Scientist: The surface this nanobody covers spans strands, neighbouring helices and loops of a DUF2007 domain-containing protein from Thermotogaceae.

The target sequence is: MWKVLIEGVNVSLANILKSMLEQNGIEVLVRASKLFDPVIFGQGGLVDLLVPEEEIDRARSVVEEARKHGEENTTS

The starting nanobody is: EVQLVESGGGLVQPGRSLTLSCAASGFPVLFKLVGWYRQAPGKQRELVAAIAFLSTSYADSVKGRFTISRDNAKNSIYLQMNSLRPEDTALYYCAKIGTSDYLSDPRPPPVYWGQGTQVTVSS

How do they meet?

Colleague: Numbering runs sequentially along each chain, without an antibody scheme. In the binder's first two binding loops, CDR1 and CDR2, Phe31 and Phe53 lie against target Ile6 and Val63. CDR2 also covers target Phe41, while CDR3 forms backbone hydrogen bonds with target Trp2 and Val4. Every structure here, and every gain, loss or tie, is computed rather than measured.

Scientist: What does Lys32→Trp/Leu33→Gly/Ile51→Phe/Ser57→Arg do to the starting binder?

Colleague: It is expected to hurt badly. Originally, Lys32 and Leu33 in CDR1 hydrogen-bond to target Val4 and Glu7 respectively, while in CDR2 Ser57 bonds to target Phe41 and Ile51 grazes it. The mutant has no reliable pose. Glycine may sacrifice packing and the larger side chains may crowd the interface, but no swap can be singled out.

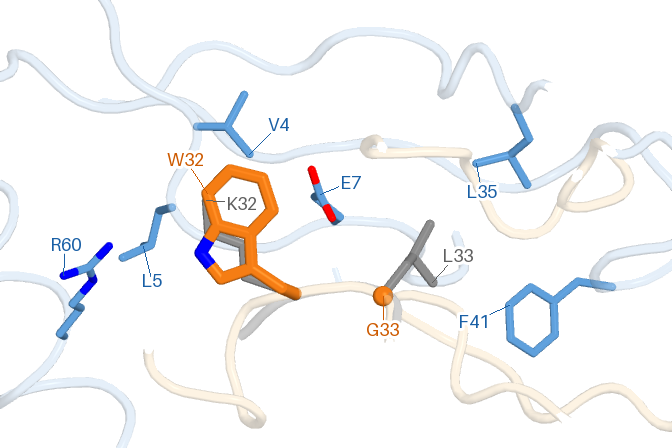
Lys32→Trp/Leu33→Gly is laid onto the earlier pose near target Val4, Glu7 and Phe41, with old side chains gray, new ones orange and target residues blue. Only one of the repeated predictions is pictured each time, with dashes for its possible hydrogen bonds; only those that persist from model to model count as bonds in the text.

Scientist: And Ala52→Val/Ser55→Phe/Gly98→Phe/Leu103→Val?

Colleague: This mutant is expected to hurt. In the start, Ala52 and Ser55 rest against target Phe41, Gly98 skims target Glu7, and Leu103 meets target Trp2 and Leu50. Enlarging the small residues while shortening the leucine could spoil that fit, though the new arrangement is too uncertain to tell.

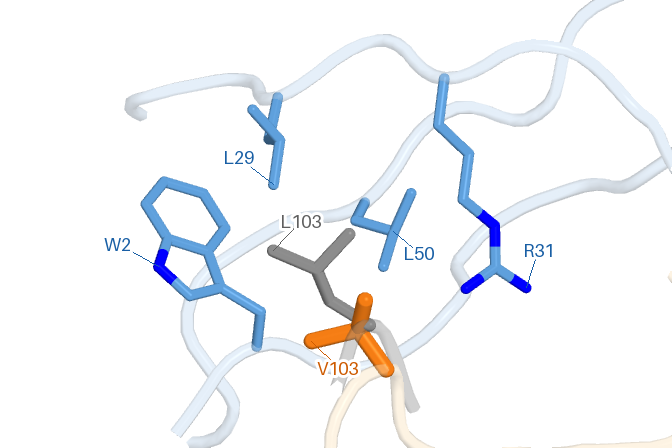
Leu103→Val is shown with target Trp2, Leu29, Arg31 and Leu50.

Scientist: What about Pro106→Glu in CDR3?

Colleague: Little change is expected. The proline has no lasting contact, and glutamate only brushes target Lys34. Binder Thr99 and Ser100 gain hydrogen bonds without evident benefit, so the start remains the running best.

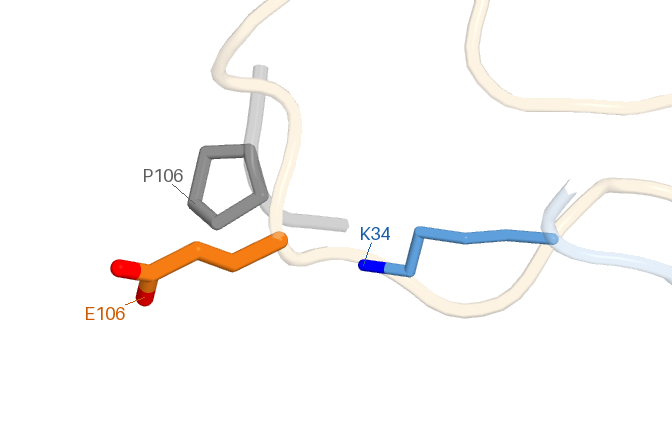
Pro106→Glu is shown near target Lys34.

Scientist: How does Leu33→Phe/Phe53→Ile fare?

Colleague: The pair is expected to hurt. Phe53 originally spreads over a largely hydrophobic target patch including Ile6, Val9, Leu13, Leu17 and Val63, while Leu33 touches target Leu35 and Phe41. Isoleucine may cover that patch less well, or a ring may fit poorly at 33. No trustworthy pose emerges to settle it.

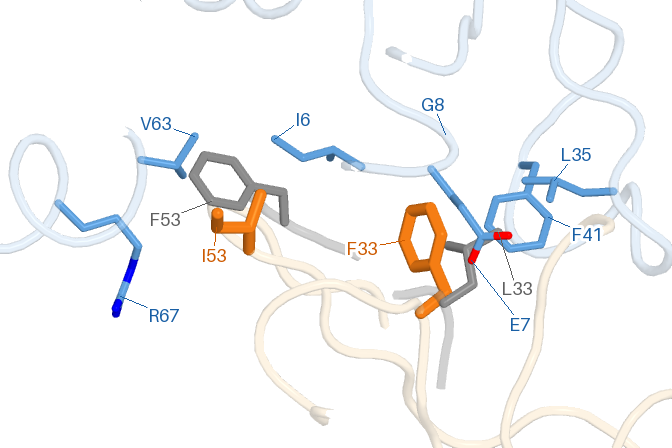
Leu33→Phe/Phe53→Ile appears with target Ile6, Leu35, Phe41 and Val63.

Scientist: What happens with Leu33→Ile/Ser104→Asp?

Colleague: That is expected to help, and both swaps enter the running best. Ile33 keeps the backbone hydrogen bond to target Glu7 and the contacts with target Leu35 and Phe41, and now also lies against Glu7. Binder Ser57 and Thr99 gain bonds to target Ile40 and Asp48 respectively, while Lys32 loses its bond to target Val4. Position 104 in CDR3 has no stable contact either way, so isoleucine's shape is a plausible cause, though it isn't isolated.

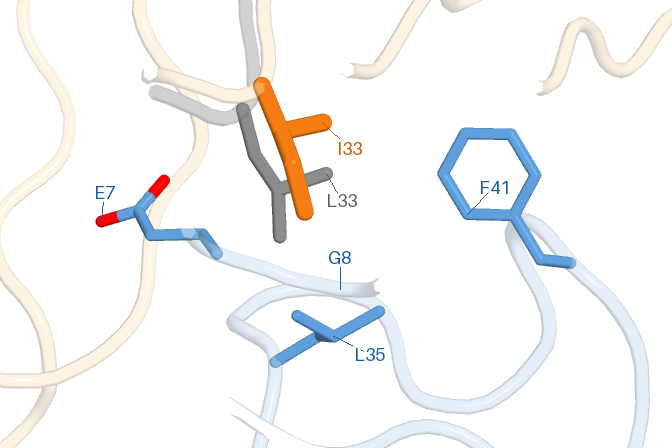
Leu33→Ile is shown among target Glu7, Gly8, Leu35 and Phe41.

Scientist: From there, what about Phe53→Ala/Thr56→Phe/Ser57→Trp/Thr99→Glu?

Colleague: Together they are expected to hurt. Ala53 reaches only target Val9, giving up the ring's broad coverage. Phe56 finds no steady partner, and Trp57 makes the same contacts as serine. Glu99 forms a salt bridge with target Arg31 but sits near the similarly charged target Asp48. I suspect the lost hydrophobic packing outweighs any gain.

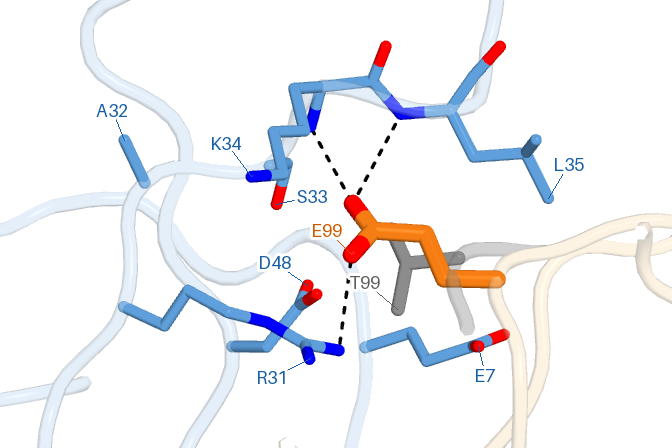
Thr99→Glu appears with target Glu7, Arg31, Lys34 and Asp48.

Scientist: And Lys32→Tyr alone?

Colleague: It is expected to be about neutral. Tyrosine hydrogen-bonds to target Arg60 and the backbone of target Val4, and removes a positive charge beside that arginine. Those contacts look favorable and don't explain the tie. The running best keeps lysine.

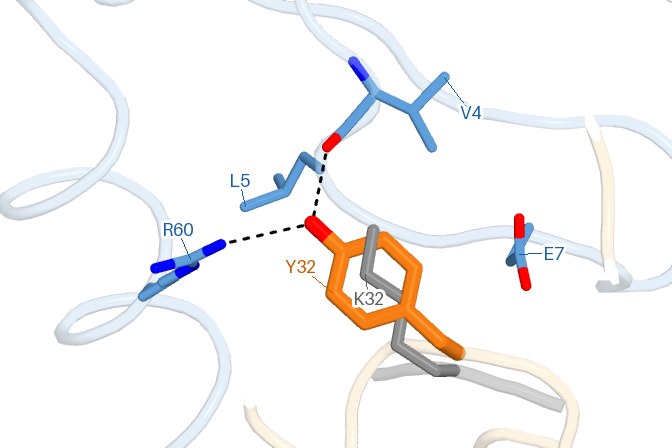
Lys32→Tyr is shown beside target Val4, Glu7 and Arg60.

Scientist: What comes of Lys32→Arg/Ile33→Tyr/Ser55→Met/Val111→Arg?

Colleague: These swaps are expected to hurt. Arg32 and Tyr33 add hydrogen bonds to the target backbone, and Met55 reaches target Leu46. However, Arg32 still puts positive charge near target Arg60, Arg111 in CDR3 loses most of valine's contact with target Phe36, and Thr99 lets go of target Asp48. The losses may count for more than the additions.

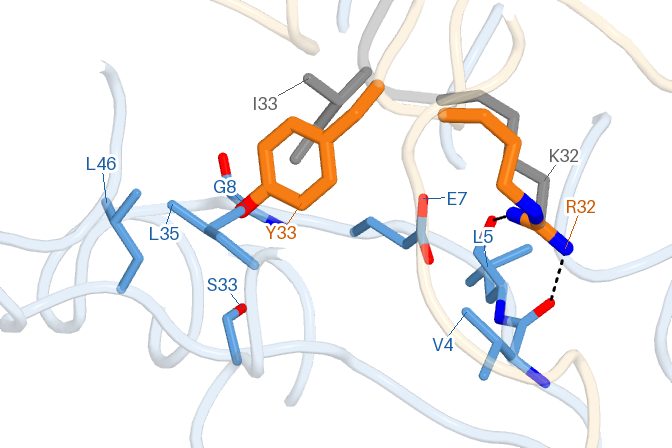
Lys32→Arg/Ile33→Tyr appears with target Val4, Leu5, Glu7 and Gly8.

Scientist: How about Phe31→Ile/Thr56→Tyr?

Colleague: Both together are expected to hurt. Ile31 retains target Ile6 and Arg60 and the backbone bond to target Glu7, but no longer reaches Val63 and Glu64 on the target helix. Position 56 hardly meets the target with either residue, which points toward the missing ring.

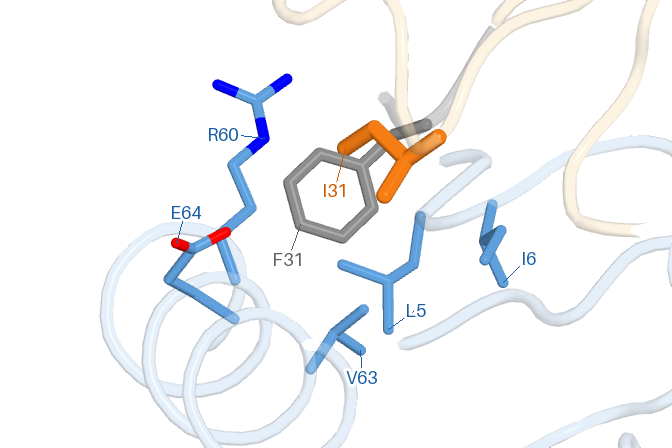
Phe31→Ile is shown with target Ile6, Arg60, Val63 and Glu64.

Scientist: What is the effect of Lys32→Arg/Ile33→Leu/Ala52→Ser/Thr99→Ser?

Colleague: It is expected to hurt. Arg32 gains a salt bridge with target Glu7, but Leu33 loses its backbone bond there and its contact with target Leu35. Ser52 leaves target Phe41, and Ser99 leaves target Ser33 and Asp48. The salt bridge apparently cannot repay the looser packing.

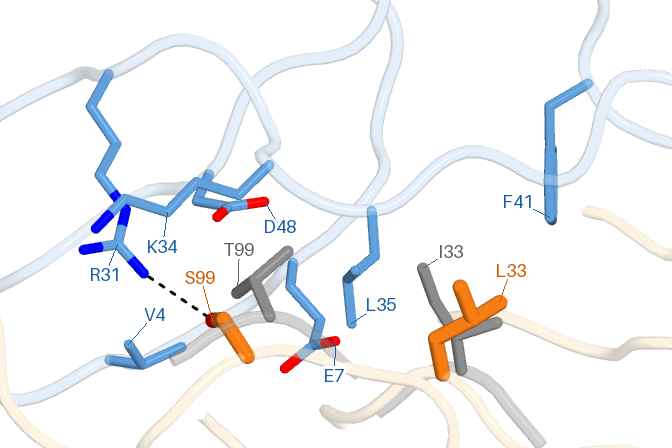
Ile33→Leu/Thr99→Ser appears with target Glu7, Arg31, Phe41 and Asp48.

Scientist: And Phe31→Val/Ser55→Asp?

Colleague: This too is expected to hurt. Val31 keeps the backbone bond to target Glu7, but its packing shrinks to target Ile6. Asp55 still lies against target Phe41, where burying a charge could be costly. This mutant and the one with Ile31 suggest that position 31 needs the reach to span strand and helix, although neither changes it alone.

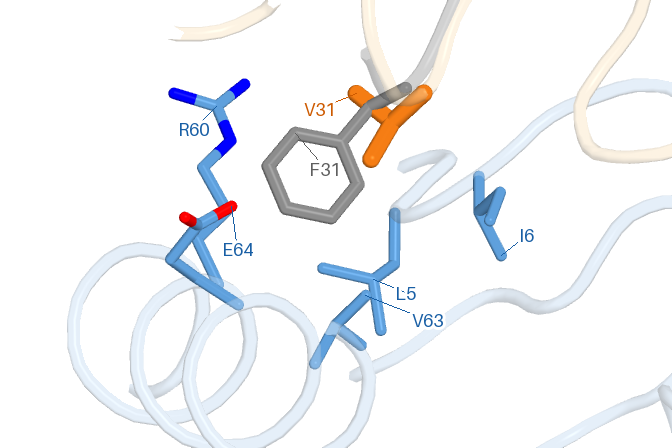
Phe31→Val is shown with target Ile6, Arg60, Val63 and Glu64.

Scientist: What does Asp101→Tyr do?

Colleague: This single CDR3 swap is expected to hurt. The backbone bond to target Val4 survives, and a negative charge near target Glu7 disappears, so the contacts don't account for the result.

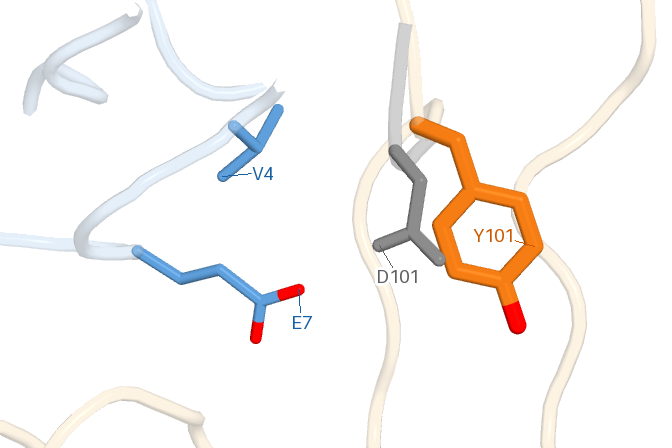
Asp101→Tyr is shown beside target Val4 and Glu7.

Scientist: And Thr99→Asp?

Colleague: No real difference is expected, so threonine stays. Aspartate trades hydrogen bonds to target Arg31 and Asp48 for a salt bridge with the arginine and a like charge beside Asp48. Attraction and repulsion may roughly cancel.

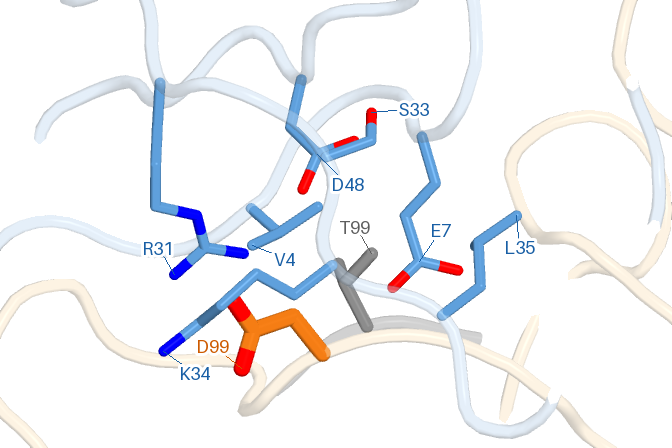
Thr99→Asp appears with target Glu7, Arg31, Lys34 and Asp48.

Scientist: What about Pro28→Asn/Leu54→Phe/Leu103→Phe/Pro109→Tyr?

Colleague: The combination is expected to hurt. Phe54 adds target Leu17 and Arg67, and Tyr109 engages target Phe36. But Asn28 loses proline's contact with target Arg60, and Phe103 shifts its packing from target Trp2 toward Leu29 and Arg31. Binder Phe31 and Phe53 also lose target Ile6 and Leu13 respectively, so the new rings may unsettle the existing ones.

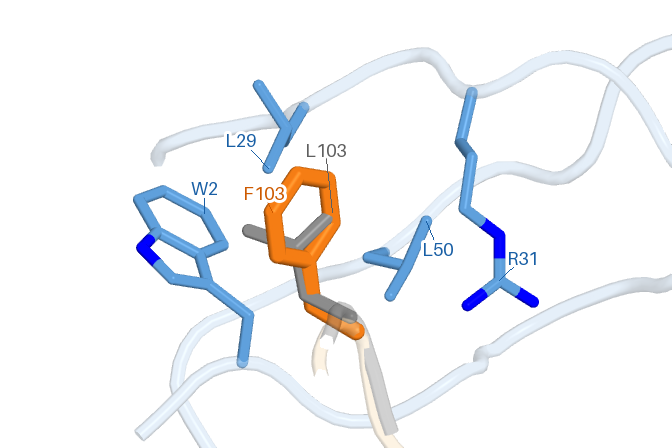
Leu103→Phe is shown with target Trp2, Leu29, Arg31 and Leu50.

Scientist: How does Lys32→Tyr/Leu54→Val/Ser57→Tyr/Val111→Pro fare?

Colleague: It is expected to help and becomes the running best. Tyr32 again bonds to target Val4 and Arg60. Val54 keeps target Leu13, Tyr57 lies on target Ile40 and Phe41 without serine's hydrogen bond, and Pro111 releases target Phe36. Framework Leu47 now meets target Phe41, while Ala52 and Ser55 leave it. Since Lys32→Tyr alone is neutral, the other swaps probably contribute, perhaps through the ring at 57 suiting its hydrophobic neighbours.

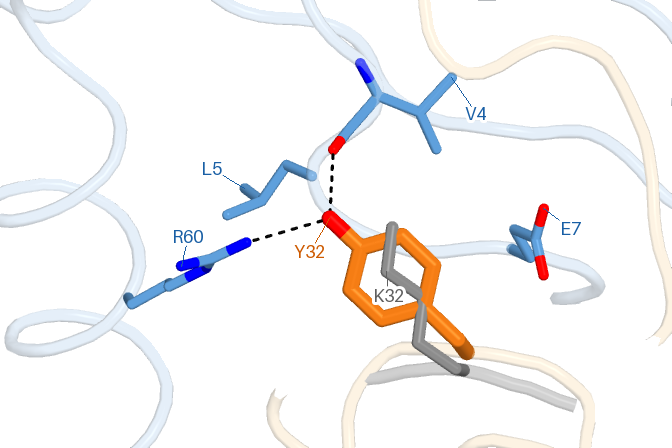
Lys32→Tyr appears with target Val4, Leu5, Glu7 and Arg60.

Scientist: On that background, what does Pro28→Asn/Gly98→His do?

Colleague: It is expected to hurt. Asn28 gives up target Arg60 for a glancing touch on target Glu64, His98 only skims target Glu7, and binder Tyr32 loses target Val4. Proline's rigidity or glycine's flexibility may be needed to shape these loops.

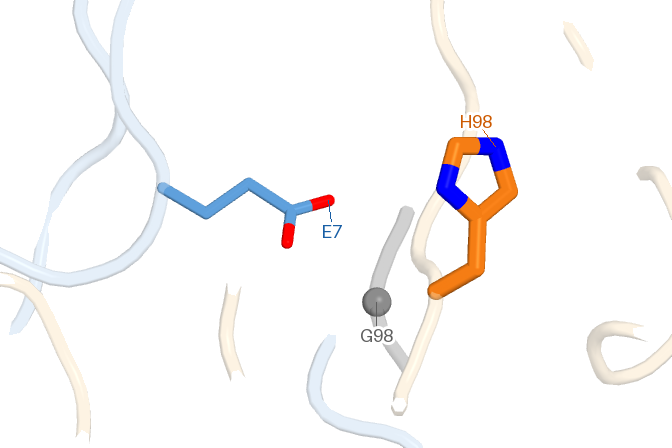
Gly98→His is shown near target Glu7.

Scientist: And Pro28→Ser/Tyr32→His/Ile33→Leu/Tyr57→Ser?

Colleague: That mutant is expected to hurt. Ser28 loses target Arg60, His32 makes only faint contacts in place of tyrosine's bonds, and Leu33 keeps its backbone bond to target Glu7 but stops packing there. Ser57 regains its bond to target Ile40. CDR1 seems to sit less snugly overall.

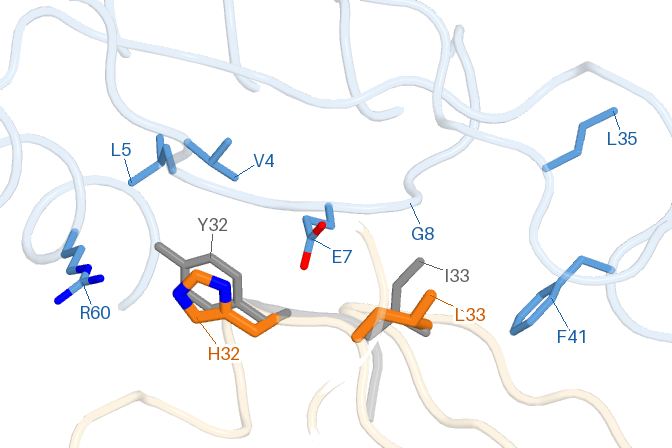
Tyr32→His/Ile33→Leu appears with target Val4, Glu7, Phe41 and Arg60.

Scientist: What about Tyr32→His by itself?

Colleague: Alone, it is expected to help, and it joins the running best. Histidine stays against target Val4 and exchanges tyrosine's hydrogen bonds for one to target Glu7. Binder Tyr102 gains a bond to target Lys3 and Leu103 reaches target Leu29, although Ile33 loses its backbone bond to target Glu7. The smaller polar ring may suit this spot beside an acid, and the previous mutant's decline probably involves its companion swaps.

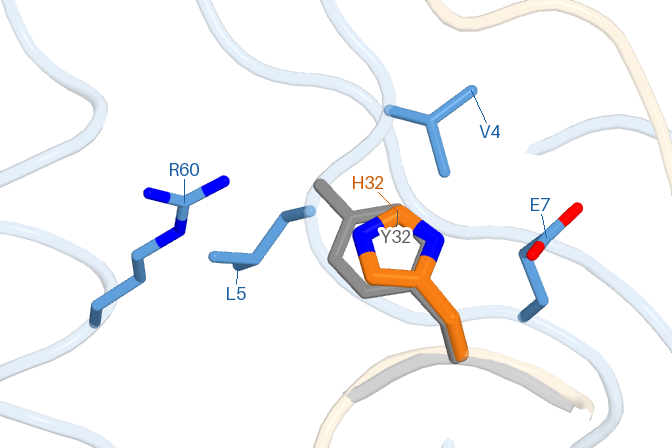
Tyr32→His is shown beside target Val4, Leu5, Glu7 and Arg60.

Scientist: Which design is best overall?

Colleague: The one carrying Lys32→His/Leu33→Ile/Leu54→Val/Ser57→Tyr/Ser104→Asp/Val111→Pro. It is predicted to be far better than the start, with a confidently modelled interface.

Its sequence is: EVQLVESGGGLVQPGRSLTLSCAASGFPVLFHIVGWYRQAPGKQRELVAAIAFVSTYYADSVKGRFTISRDNAKNSIYLQMNSLRPEDTALYYCAKIGTSDYLDDPRPPPPYWGQGTQVTVSS

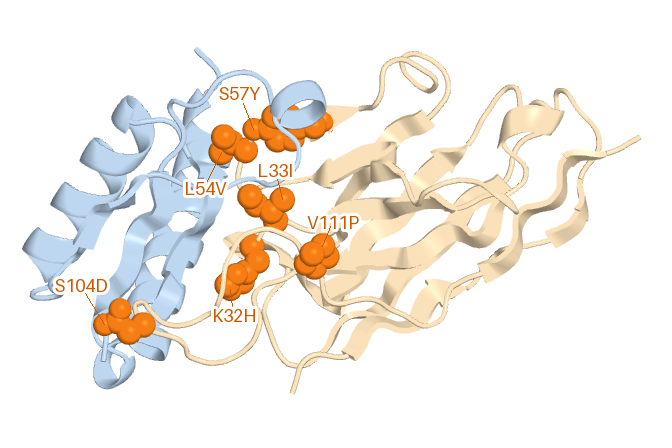
The whole final complex shows the target in pale blue and the binder in pale orange, with side chains that differ from the start as orange spheres.

Scientist: So what does this target want from a binder?

Colleague: The predictions favor phenylalanines at binder positions 31 and 53, covering target Ile6 and the adjoining helices. They favor histidine at 32 beside target Glu7, and designs with Ile33 and Tyr57 around target Phe41. In CDR3, they favor keeping Asp101 and Leu103, whose backbones pair with target Val4 and Trp2, while Tyr102 meets target Lys3 and Glu53.

They disfavor tyrosine at 101. They also disfavor mutants that shrink Phe31 or Phe53, replace Pro28 or Leu103, or put rings at 33 or 98, though that evidence comes from combined swaps. An acid at 99 brings no clear gain. Overall, they favor preserving the hydrophobic fit and backbone pairing over adding bulk or salt bridges.